# Designing a nanobody against a Serratia MarR family regulator

The target is a MarR family winged helix-turn-helix transcriptional regulator from Serratia, a member of a well-known group of bacterial DNA-binding proteins.

Target sequence: MKNNVKNSNDMFDCEAGILGYLLRKASGAYKQKMEKELSQYQITAPQFVIMSIISNFEGCSNADLARLALLTPQTVSLILVRLEKLELIERLPHPRYKRVQIIKLSTHGESLFASCDKVINKLESTLEDEFSADEIKVIRRWLGKIISE

The site spanned the helix running through Phe48 to Asn56, the loop from Phe57 to Cys60, a helix bearing Asp64 and Leu68, and a helical stretch from Thr107 to Glu124.

Starting nanobody: QVQLQESGGGLVMTGGSLRLSCAVSGRTSDISSMAWFRQAPGKEREFVSGMLRWFGATYSADSVKDRFTISRDKTKNTVYLQMNSLKPEDTAVYYCAAKDTSTGKSDSSRYSSYYWGQGTQVTVSS

The two are predicted to dock like this:
């Protein structure tokens, strides 16, 4: 079992790690920060992602939600059931096809989403602290390269 | 405090193409998505196509899927809607919209968190 002593002299040296490992560690650390910020609203990160898509894309199907959120259709269905129980979403008649229903955020859901999005946007902005616009451009290019390969 | 200015609308024949532009100025750091909406006479404003900040993904309404494409020119801070294979039912005023989740725009209205452009008319004739 490893024992870690947390001191300034014992801190992780990011200059020594290979980029793939650093990417994995950074992703995990960011996810933990995101979950911490969302916990005050009792919303999980996957729930936040689904609410974001619903809020921004009208008429999105469960299949579209799964694709956009990078979740399985089964997971999306469970999240929608939970969000409906919390009265954060509601179903409306389709504007053209009245027998078809669309999912939207309720008034309470929009308010809660706005609060969540605000704290997450603040967290997101800290990623650019101490970096120039040109440095951020390089970071985005590097990440984009990895995503598209 | 986002400002949106549409251009590129006009009259086009059925089967033709148009590209709408939306120049974006002001503060964009709190914008969660950019989208195009349209409103035909006597009808409610409807979603056409959008682009999410969080995922860089795009999504279009089924009625325009495969015909309309939203895109962005990051260097010019401009959002586009490429409209191909136009039909008479696409005739509408087209609005560029930006969803802002910051303070000052929250209320119970369906589109209350959006900044809107002035709109550009697209008319498709037979």
């Amino acid at each position: 079992m490893k024992n870690n002593v947390k001191n300034s002299n014992d801190m992780f040296d990011c200059e020594a790690g290979i980029l793939g490992y650093l990417l994995r560690k950074a992703s995990g650390a960011y996810k933990q920060k995101m979950e911490k910020e969302l916990s005050q609203y009792q919303i999980t990160a996957p729930q936040f992602v689904i609410m974001s898509i619903i809020s921004n894309f009208e008429g999105c199907s469960n299949a579209d939600l799964a694709r956009l959120a990078l979740l399985t259709p089964q997971t999306v269905s469970l999240i929608l059931v939970r969000l409906e129980k919390l009265e954060l979403i509601e179903r409306l008649p389709h504007p053209r096809y009245k027998r078809v229903q669309i999912i939207k955020l309720s008034t309470h859901g929009e308010s809660l989403f706005a609060s969540c999005d605000k704290v997450i946007n603040k967290l997101e902005s800290t990623l650019e602290d101490e970096f120039s616009a040109d440095e951020i451009k390089v970071i985005r290019r590097w990440l984009g390269k990895i995503i598209s390969e | 405090q986002v400002q949106l200015q549409e251009s590129g609308g006009g009259l086009v024949m059925t089967g033709g193409s148009l590209r709408l532009s939306c120049a974006v100025s002001g503060r964009t750091s709190d914008i969660s998505s950019m989208a195009w909406f349209r409103q035909a006479p006597g009808k409610e404003r409807e979603f056409v196509s959008g682009m999410l900040r969080w995922f860089g993904a795009t999504y279009s309404a089924d009625s325009v899927k495969d015909r309309f494409t939203i895109s962005r020119d990051k260097t010019k801070n401009t959002v586009y809607l490429q409209m191909n294979s136009l039909k008479p039912e696409d005739t509408a005023v087209y609005y560029c919209a930006a969803k802002d989740t910051s303070t000052g725009k929250s209320d119970s209205s369906r589109y209350s968190s959006y900044y809107w452009g002035q709109g550009t008319q697209v008319t498709v004739s037979s």

Residues are numbered sequentially along each chain, without an antibody numbering scheme. All structures were predicted, and effects on binding were judged by computer rather than measured. Each candidate was made by changing binder residues in the reference, the best design so far, and was compared with it.

## CDR1 and the loop after target Asn56

Candidate 1 combined Ser33Arg and Thr103Leu. Ser33 had hydrogen-bonded to target Asn56, while Thr103 had no regular partner. Predicted binding was weaker. Arg33 kept the bond and Leu103 found no partner, but the pose shifted and binder Lys99 lost its salt bridge to target Glu110, a possible source of the penalty.

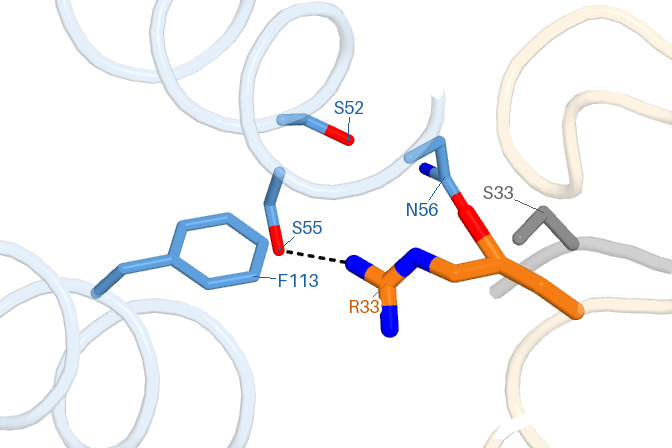
Ser33Arg is shown with the old side chain in gray, the new one in orange, and target residues including Ser55 and Asn56 in blue. Here and below, any dashes link polar atoms that lie close in one sampled model; a bond that most other predictions lack is treated as absent in the text.

Candidate 2 carried Asp30Asn and Tyr59Arg. Asp30 had grazed target Asn121, and Tyr59 had rested against target Phe57, Cys60 and Asp64. Predicted affinity was about the same, so the reference stayed. Asn30 made no lasting contact. Arg59 still lay against the target loop, hydrogen-bonded to its backbone and formed a salt bridge with Asp64, suggesting that another long side chain with a polar tip could replace tyrosine.

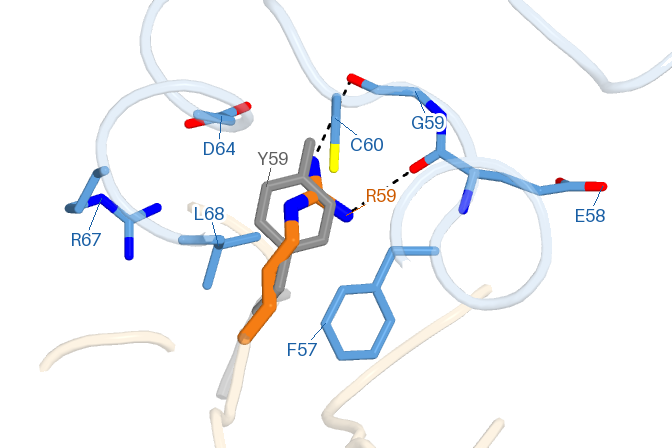
Tyr59Arg is shown with target Phe57, Glu58, Gly59, Cys60 and Asp64.

## CDR2 and the hydrophobic surface

Candidate 3 made one change, Phe55Leu, at a residue touching target Val49 and Ile53. It was predicted to bind much more tightly and became the reference. Leu55 remained against Ile53, while binder Trp54 picked up Val49. The smaller side chain may have let its neighbor settle better, although the contacts alone do not explain so large a gain.

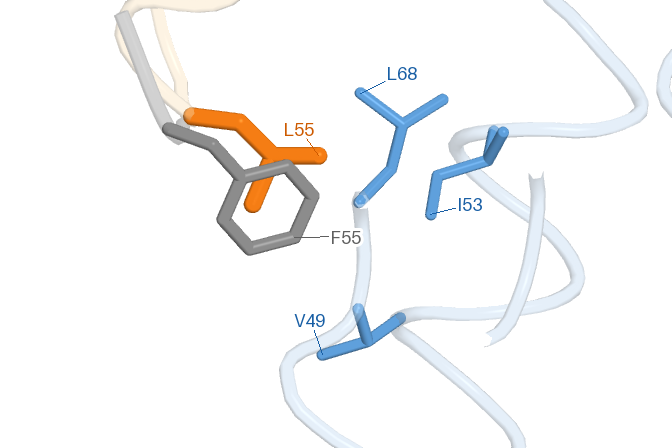
Phe55Leu is shown with target Val49, Ile53 and Leu68.

In candidate 4, Trp54Leu accompanied Ala57Ile. Trp54 had lain against target Met34, Phe48, Val49 and Ile120, whereas Ala57 had only brushed target Phe57 and Leu68. Predicted affinity increased, and both changes were carried forward. In a shifted pose, Leu54 met target Ile120 and Asn121, and Ile57 reached Leu68. Medium-sized aliphatic side chains may have fitted this surface better, though neither change was tested alone.

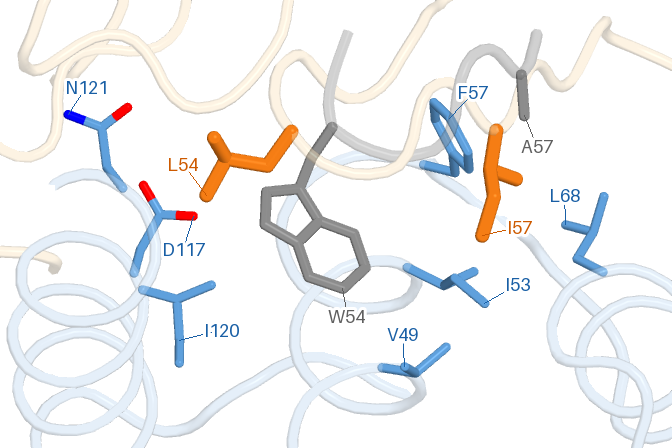
Trp54Leu and Ala57Ile are shown with target residues including Leu68, Ile120 and Asn121.

Candidate 5 paired Leu55Phe with Tyr114Asn. Leu55 had been touching target Val49, and Tyr114 had skimmed target Asn56. The pair was computed to be unfavorable. Phe55 contacted target Met34, Phe48, Val49 and Ser52, but Asn114 had no partner, and binder Arg110 and Tyr111 lost their bonds to target Glu58. As in candidate 3, the design with leucine fared better, even though the ring touched more of the target.

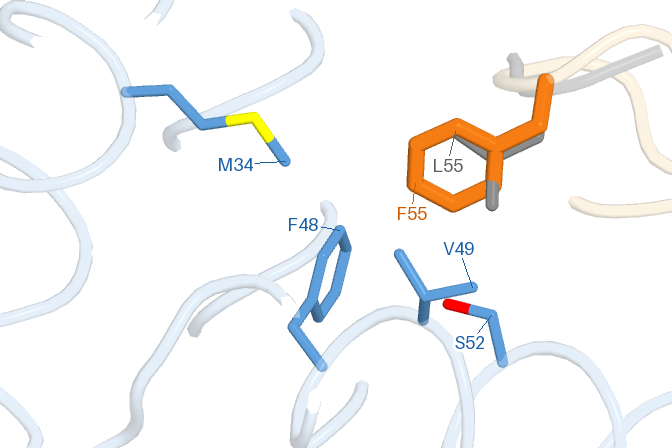
Leu55Phe is shown with target Met34, Phe48, Val49 and Ser52.

## Contacts across the three CDRs

Candidate 6 brought together Ser29Ala, Ser33Tyr, Leu55Ser and Asp107Glu. Ser33 had bonded to target Asn56 and Leu55 had touched target Val49, while Ser29 and Asp107 had only grazed target Asn121 and Lys104, respectively. Predicted binding was far weaker, and the binder could not be placed reliably. Crowding by Tyr33 or the loss of hydrophobic contact at binder position 55 were plausible causes, but neither was isolated.

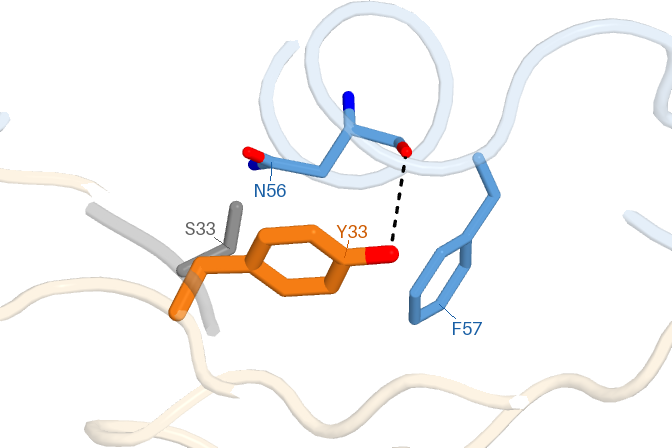
Ser33Tyr is shown with target Asn56 and Phe57.

Candidate 7 tested Ser108Asn, at a position with no persistent target contact. Predicted affinity was essentially unchanged, and the reference was kept. Asn108 also stayed clear of the target, which probably explained the indifference, although binder Tyr111 lost its hydrogen bond to target Glu58.

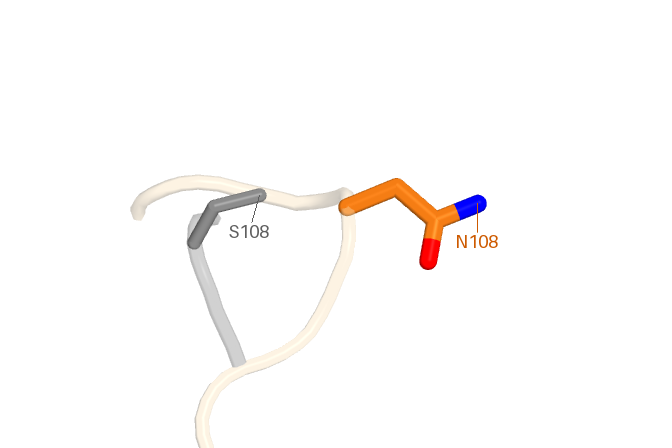
Ser108Asn is shown with the old binder laid onto the new pose and no target residue near enough to draw.

Candidate 8 combined Leu52Ile, Lys99Arg, Gly104Thr and Ser106Pro. Leu52 had touched target Ser52, Ile53, Asn56 and Phe57, and Lys99 had bonded to target Ser55 and Glu110. Gly104 had grazed target Ser111, while Ser106 had contacted target Glu110 and made a backbone hydrogen bond with target Thr107. Predicted binding was stronger, making this the new reference.

Ile52 kept all those partners except Ser52. Arg99 preserved the lysine's bonds and added one to target Asn56, as its branched guanidinium group allows. Thr104 settled against target Ala114, and Pro106 made only slight contact but may have stiffened the loop. Any of these could have contributed.

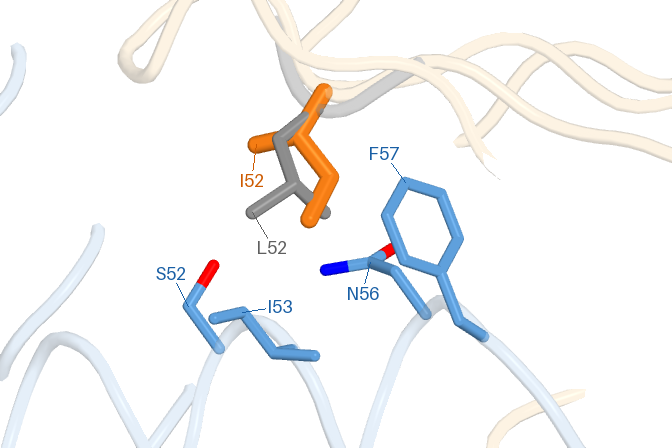
Leu52Ile is shown with target Ser52, Ile53, Asn56 and Phe57.

## The edges of CDR3 and CDR1

Candidate 9 joined Asp107Ile to Ser108Asn. Asp107 had brushed target Thr107, and Ser108 had no regular partner. This design was predicted to bind more weakly. The pose shifted, with Ile107 meeting target Asn56 and Phe57, and Asn108 meeting Phe57 and Glu58. Binder Phe47, Ile57 and Tyr59 each lost a contact with that target loop, so the new interactions seemed to displace better ones.

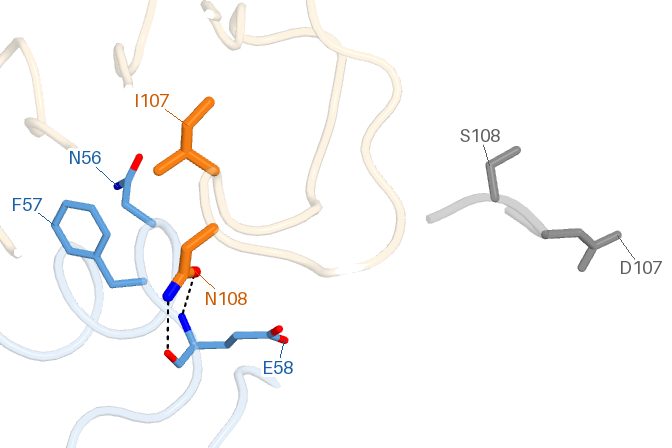
Ser108Asn and Asp107Ile are shown with target Asn56, Phe57 and Glu58, with the old binder laid onto the new pose.

Ser32Ile and Ser109Arg made up candidate 10. Ser32 had lightly touched target Asp117, and Ser109 had no lasting contact. Predicted affinity decreased. Ile32 reached target Phe113, and Arg109 found no partner. Binder Phe47, Ile57 and Tyr59 again lost contacts with the target loop, which may have outweighed the added hydrophobic contact.

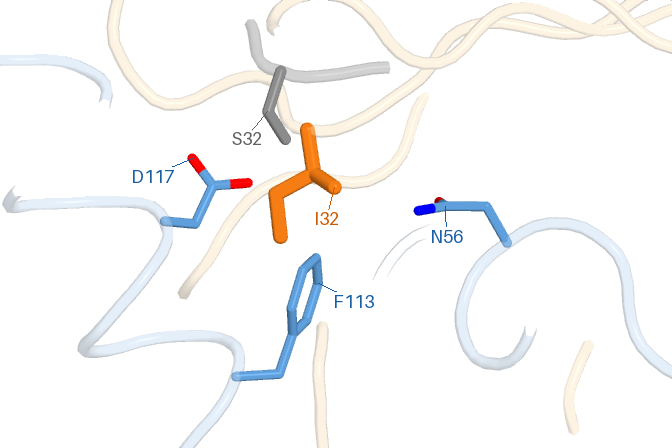
Ser32Ile is shown with target Asn56, Phe113 and Asp117.

## Around target Phe57 and Asp117

Candidate 11 carried Gly50Arg, Leu55Phe, Thr58Asp and Thr101Val. Gly50 and Thr58 had grazed target Phe57, and Leu55 had touched target Val49 and Ile53. Thr101 had rested on target Ala114 and hydrogen-bonded to target Asp117. The set was computed to be strongly unfavorable.

Arg50 reached target Asn56 and Phe57, while binder Phe47 lost its hold on the target loop. Phe55 traded Ile53 for Phe48 and Ser52, and Asp58 only skimmed target Leu68. Val101 stayed against Asp117 but had no hydroxyl to bond with it. Several of these effects probably added up.

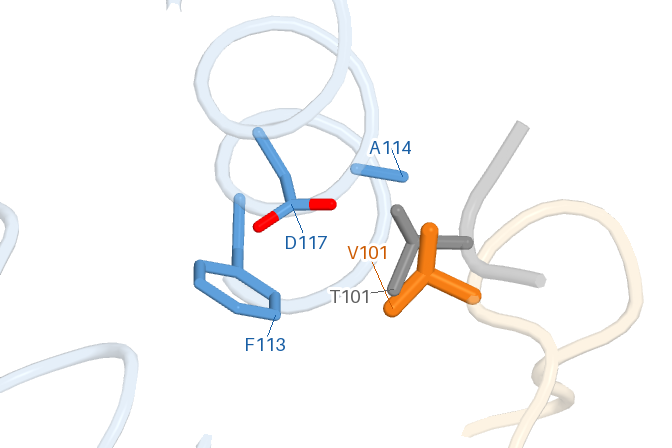
Thr101Val is shown with target Phe113, Ala114 and Asp117.

Candidate 12 paired Ile57Val with Tyr59Leu. Ile57 had touched target Ile53, Phe57 and Leu68. Tyr59 had lain against target Phe57, Cys60, Asp64 and Leu68, hydrogen-bonding to Asp64 and the Gly59 backbone. Predicted binding was much weaker. Val57 no longer reached Ile53, and Leu59 kept the hydrophobic contacts but lost the hydrogen bonds, suggesting that reach and polarity mattered here.

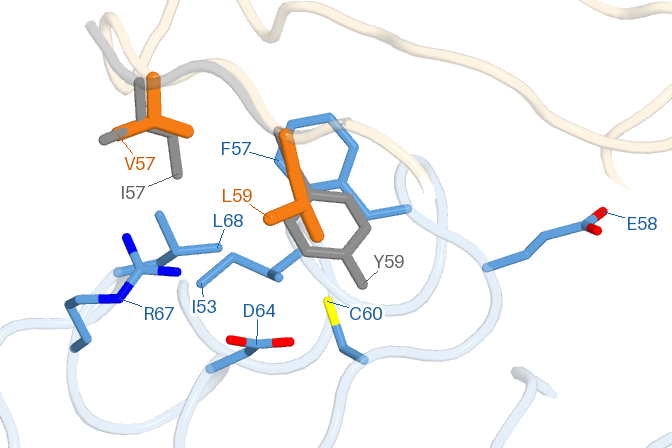
Tyr59Leu and Ile57Val are shown with target residues including Ile53, Phe57, Asp64 and Leu68.

Candidate 13 applied Ser32Ile alone, replacing the serine that grazed target Asp117. The change was computed to be unfavorable. Ile32 pressed against target Phe113 and Asp117, and binder Thr101 lost its hydrogen bond to the latter. A bulky nonpolar group may have sat poorly beside this carboxylate, consistent with candidate 10.

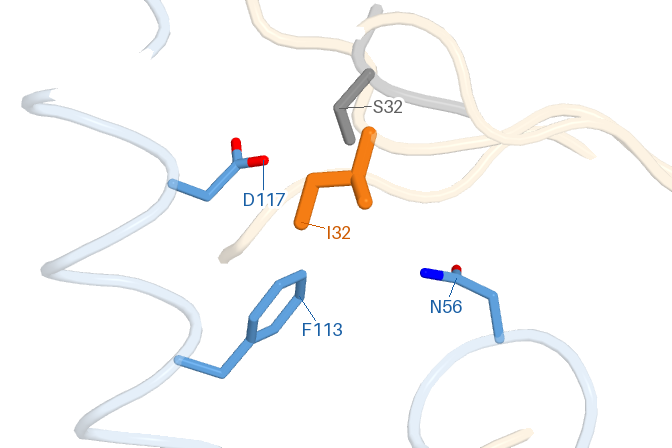
Ser32Ile is shown with target Asn56, Phe113 and Asp117.

Candidate 14 isolated Asp107Ile, at the residue that brushed target Thr107. Predicted affinity decreased sharply. As in candidate 9, the pose shifted, Ile107 met target Asn56 and Phe57, and binder Phe47, Ile57 and Tyr59 lost contacts with the target loop. The isoleucine may have drawn CDR3 onto a surface already well served by other residues.

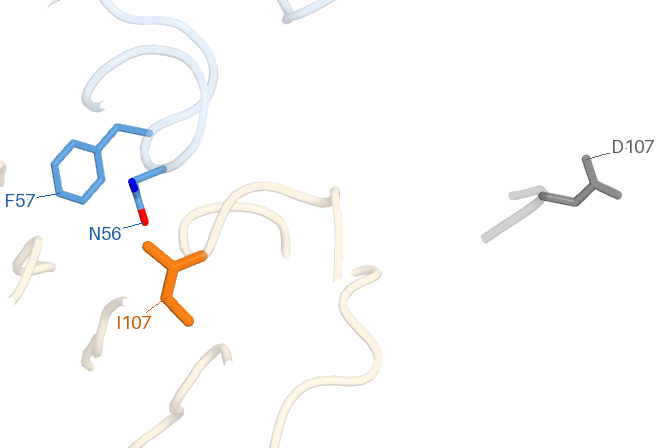
Asp107Ile is shown with target Asn56 and Phe57, with the old binder laid onto the new pose.

Candidate 15 made the single change Tyr59Val, replacing the ring that lay along the target loop and bonded to target Gly59 and Asp64. It was predicted to bind far more weakly. The pose moved, and Val59 touched only target Phe57 and Leu68. Together with the arginine and leucine variants, this suggested that the position needed both length and a hydrogen-bonding tip.

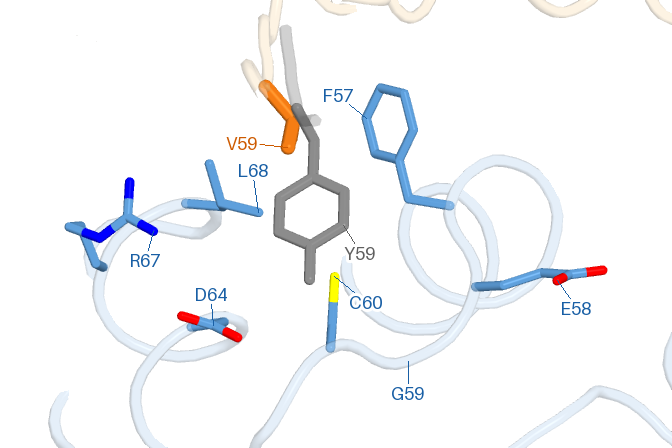
Tyr59Val is shown with target residues including Phe57, Gly59, Cys60, Asp64 and Leu68.

## CDR3 and its neighboring loops

Candidate 16 combined Ser32Asn, Thr101Ser, Arg110Pro and Tyr111Asp. Ser32 had grazed target Asp117, and Thr101 had bonded to it. Arg110 had held the target Ser55 backbone and formed a salt bridge with target Glu58, to which Tyr111 also hydrogen-bonded. Predicted binding was weaker. Asn32 took over the bond to Asp117 from Ser101, but Pro110 and Asp111 made no lasting contact. Leaving Glu58 without these partners was a likely cost.

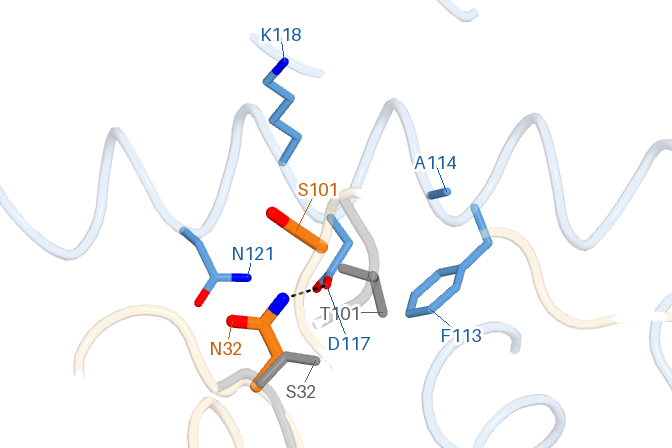
Thr101Ser and Ser32Asn are shown with target residues including Ala114, Asp117 and Lys118.

Candidate 17 carried Ile52Leu, Leu55Phe, Thr101Arg and Pro106Ala. Ile52 had touched target Ile53, Asn56 and Phe57, and Leu55 had touched target Val49 and Ile53. Thr101 had bonded to target Asp117, while Pro106 had skimmed target Thr107 and Ser111. Predicted affinity decreased greatly.

Leu52 added target Ser52, Phe55 left Ile53 for Met34 and Phe48, and Ala106 lost touch with the target. Arg101 lay against target Asn121 instead of pairing with Asp117. The returning phenylalanine and the lost hydrogen bond were plausible causes, though they could not be separated.

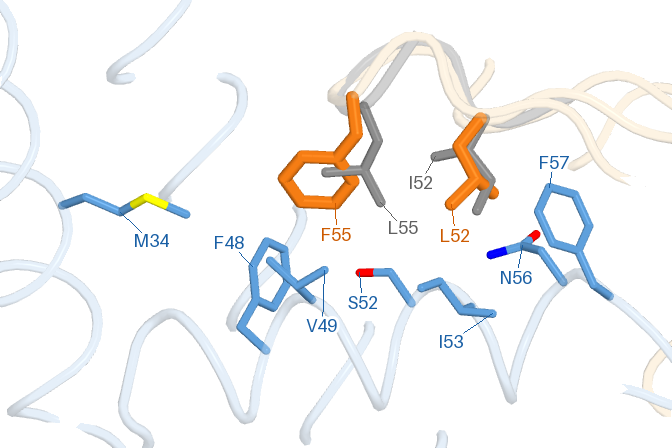
Ile52Leu and Leu55Phe are shown with target residues including Phe48, Val49, Ile53 and Phe57.

## What this target wants from a binder

The best design was candidate 8, which had a confidently modelled interface and was predicted to bind far more tightly than the starting nanobody. It carried Leu52Ile, Trp54Leu, Phe55Leu, Ala57Ile, Lys99Arg, Gly104Thr and Ser106Pro.

Final nanobody: QVQLQESGGGLVMTGGSLRLSCAVSGRTSDISSMAWFRQAPGKEREFVSGMIRLLGITYSADSVKDRFTISRDKTKNTVYLQMNSLKPEDTAVYYCAARDTSTTKPDSSRYSSYYWGQGTQVTVSS

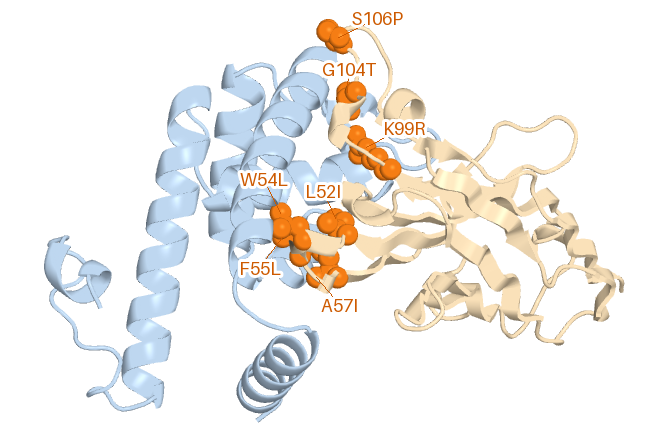
The whole final complex is shown with the target in pale blue, the binder in pale orange, and side chains that differ from the start as orange spheres.

The predictions favored medium-sized aliphatic side chains at binder positions 52, 54, 55 and 57, covering target Phe48, Val49, Ile53, Phe57, Leu68 and Ile120. The clearest single gain came from leucine at position 55. Binder position 59 appeared to need a long side chain with a polar tip, able to lie along the target loop and bond to Asp64. Tyrosine did this, and arginine was tolerated in an earlier reference.

Around this core, the favored design kept polar partners, supported mostly by combined changes: binder Arg99 for target Ser55, Asn56 and Glu110, binder Thr101 for target Asp117, and binder Arg110 and Tyr111 for target Glu58.

The predictions argued against phenylalanine at binder position 55, purely aliphatic residues at 59, and isoleucine at 32 or 107. Bulky residues at 33 also fared poorly, though only alongside other changes. New contacts tended not to pay when they loosened the existing hold on the target's Phe57 loop.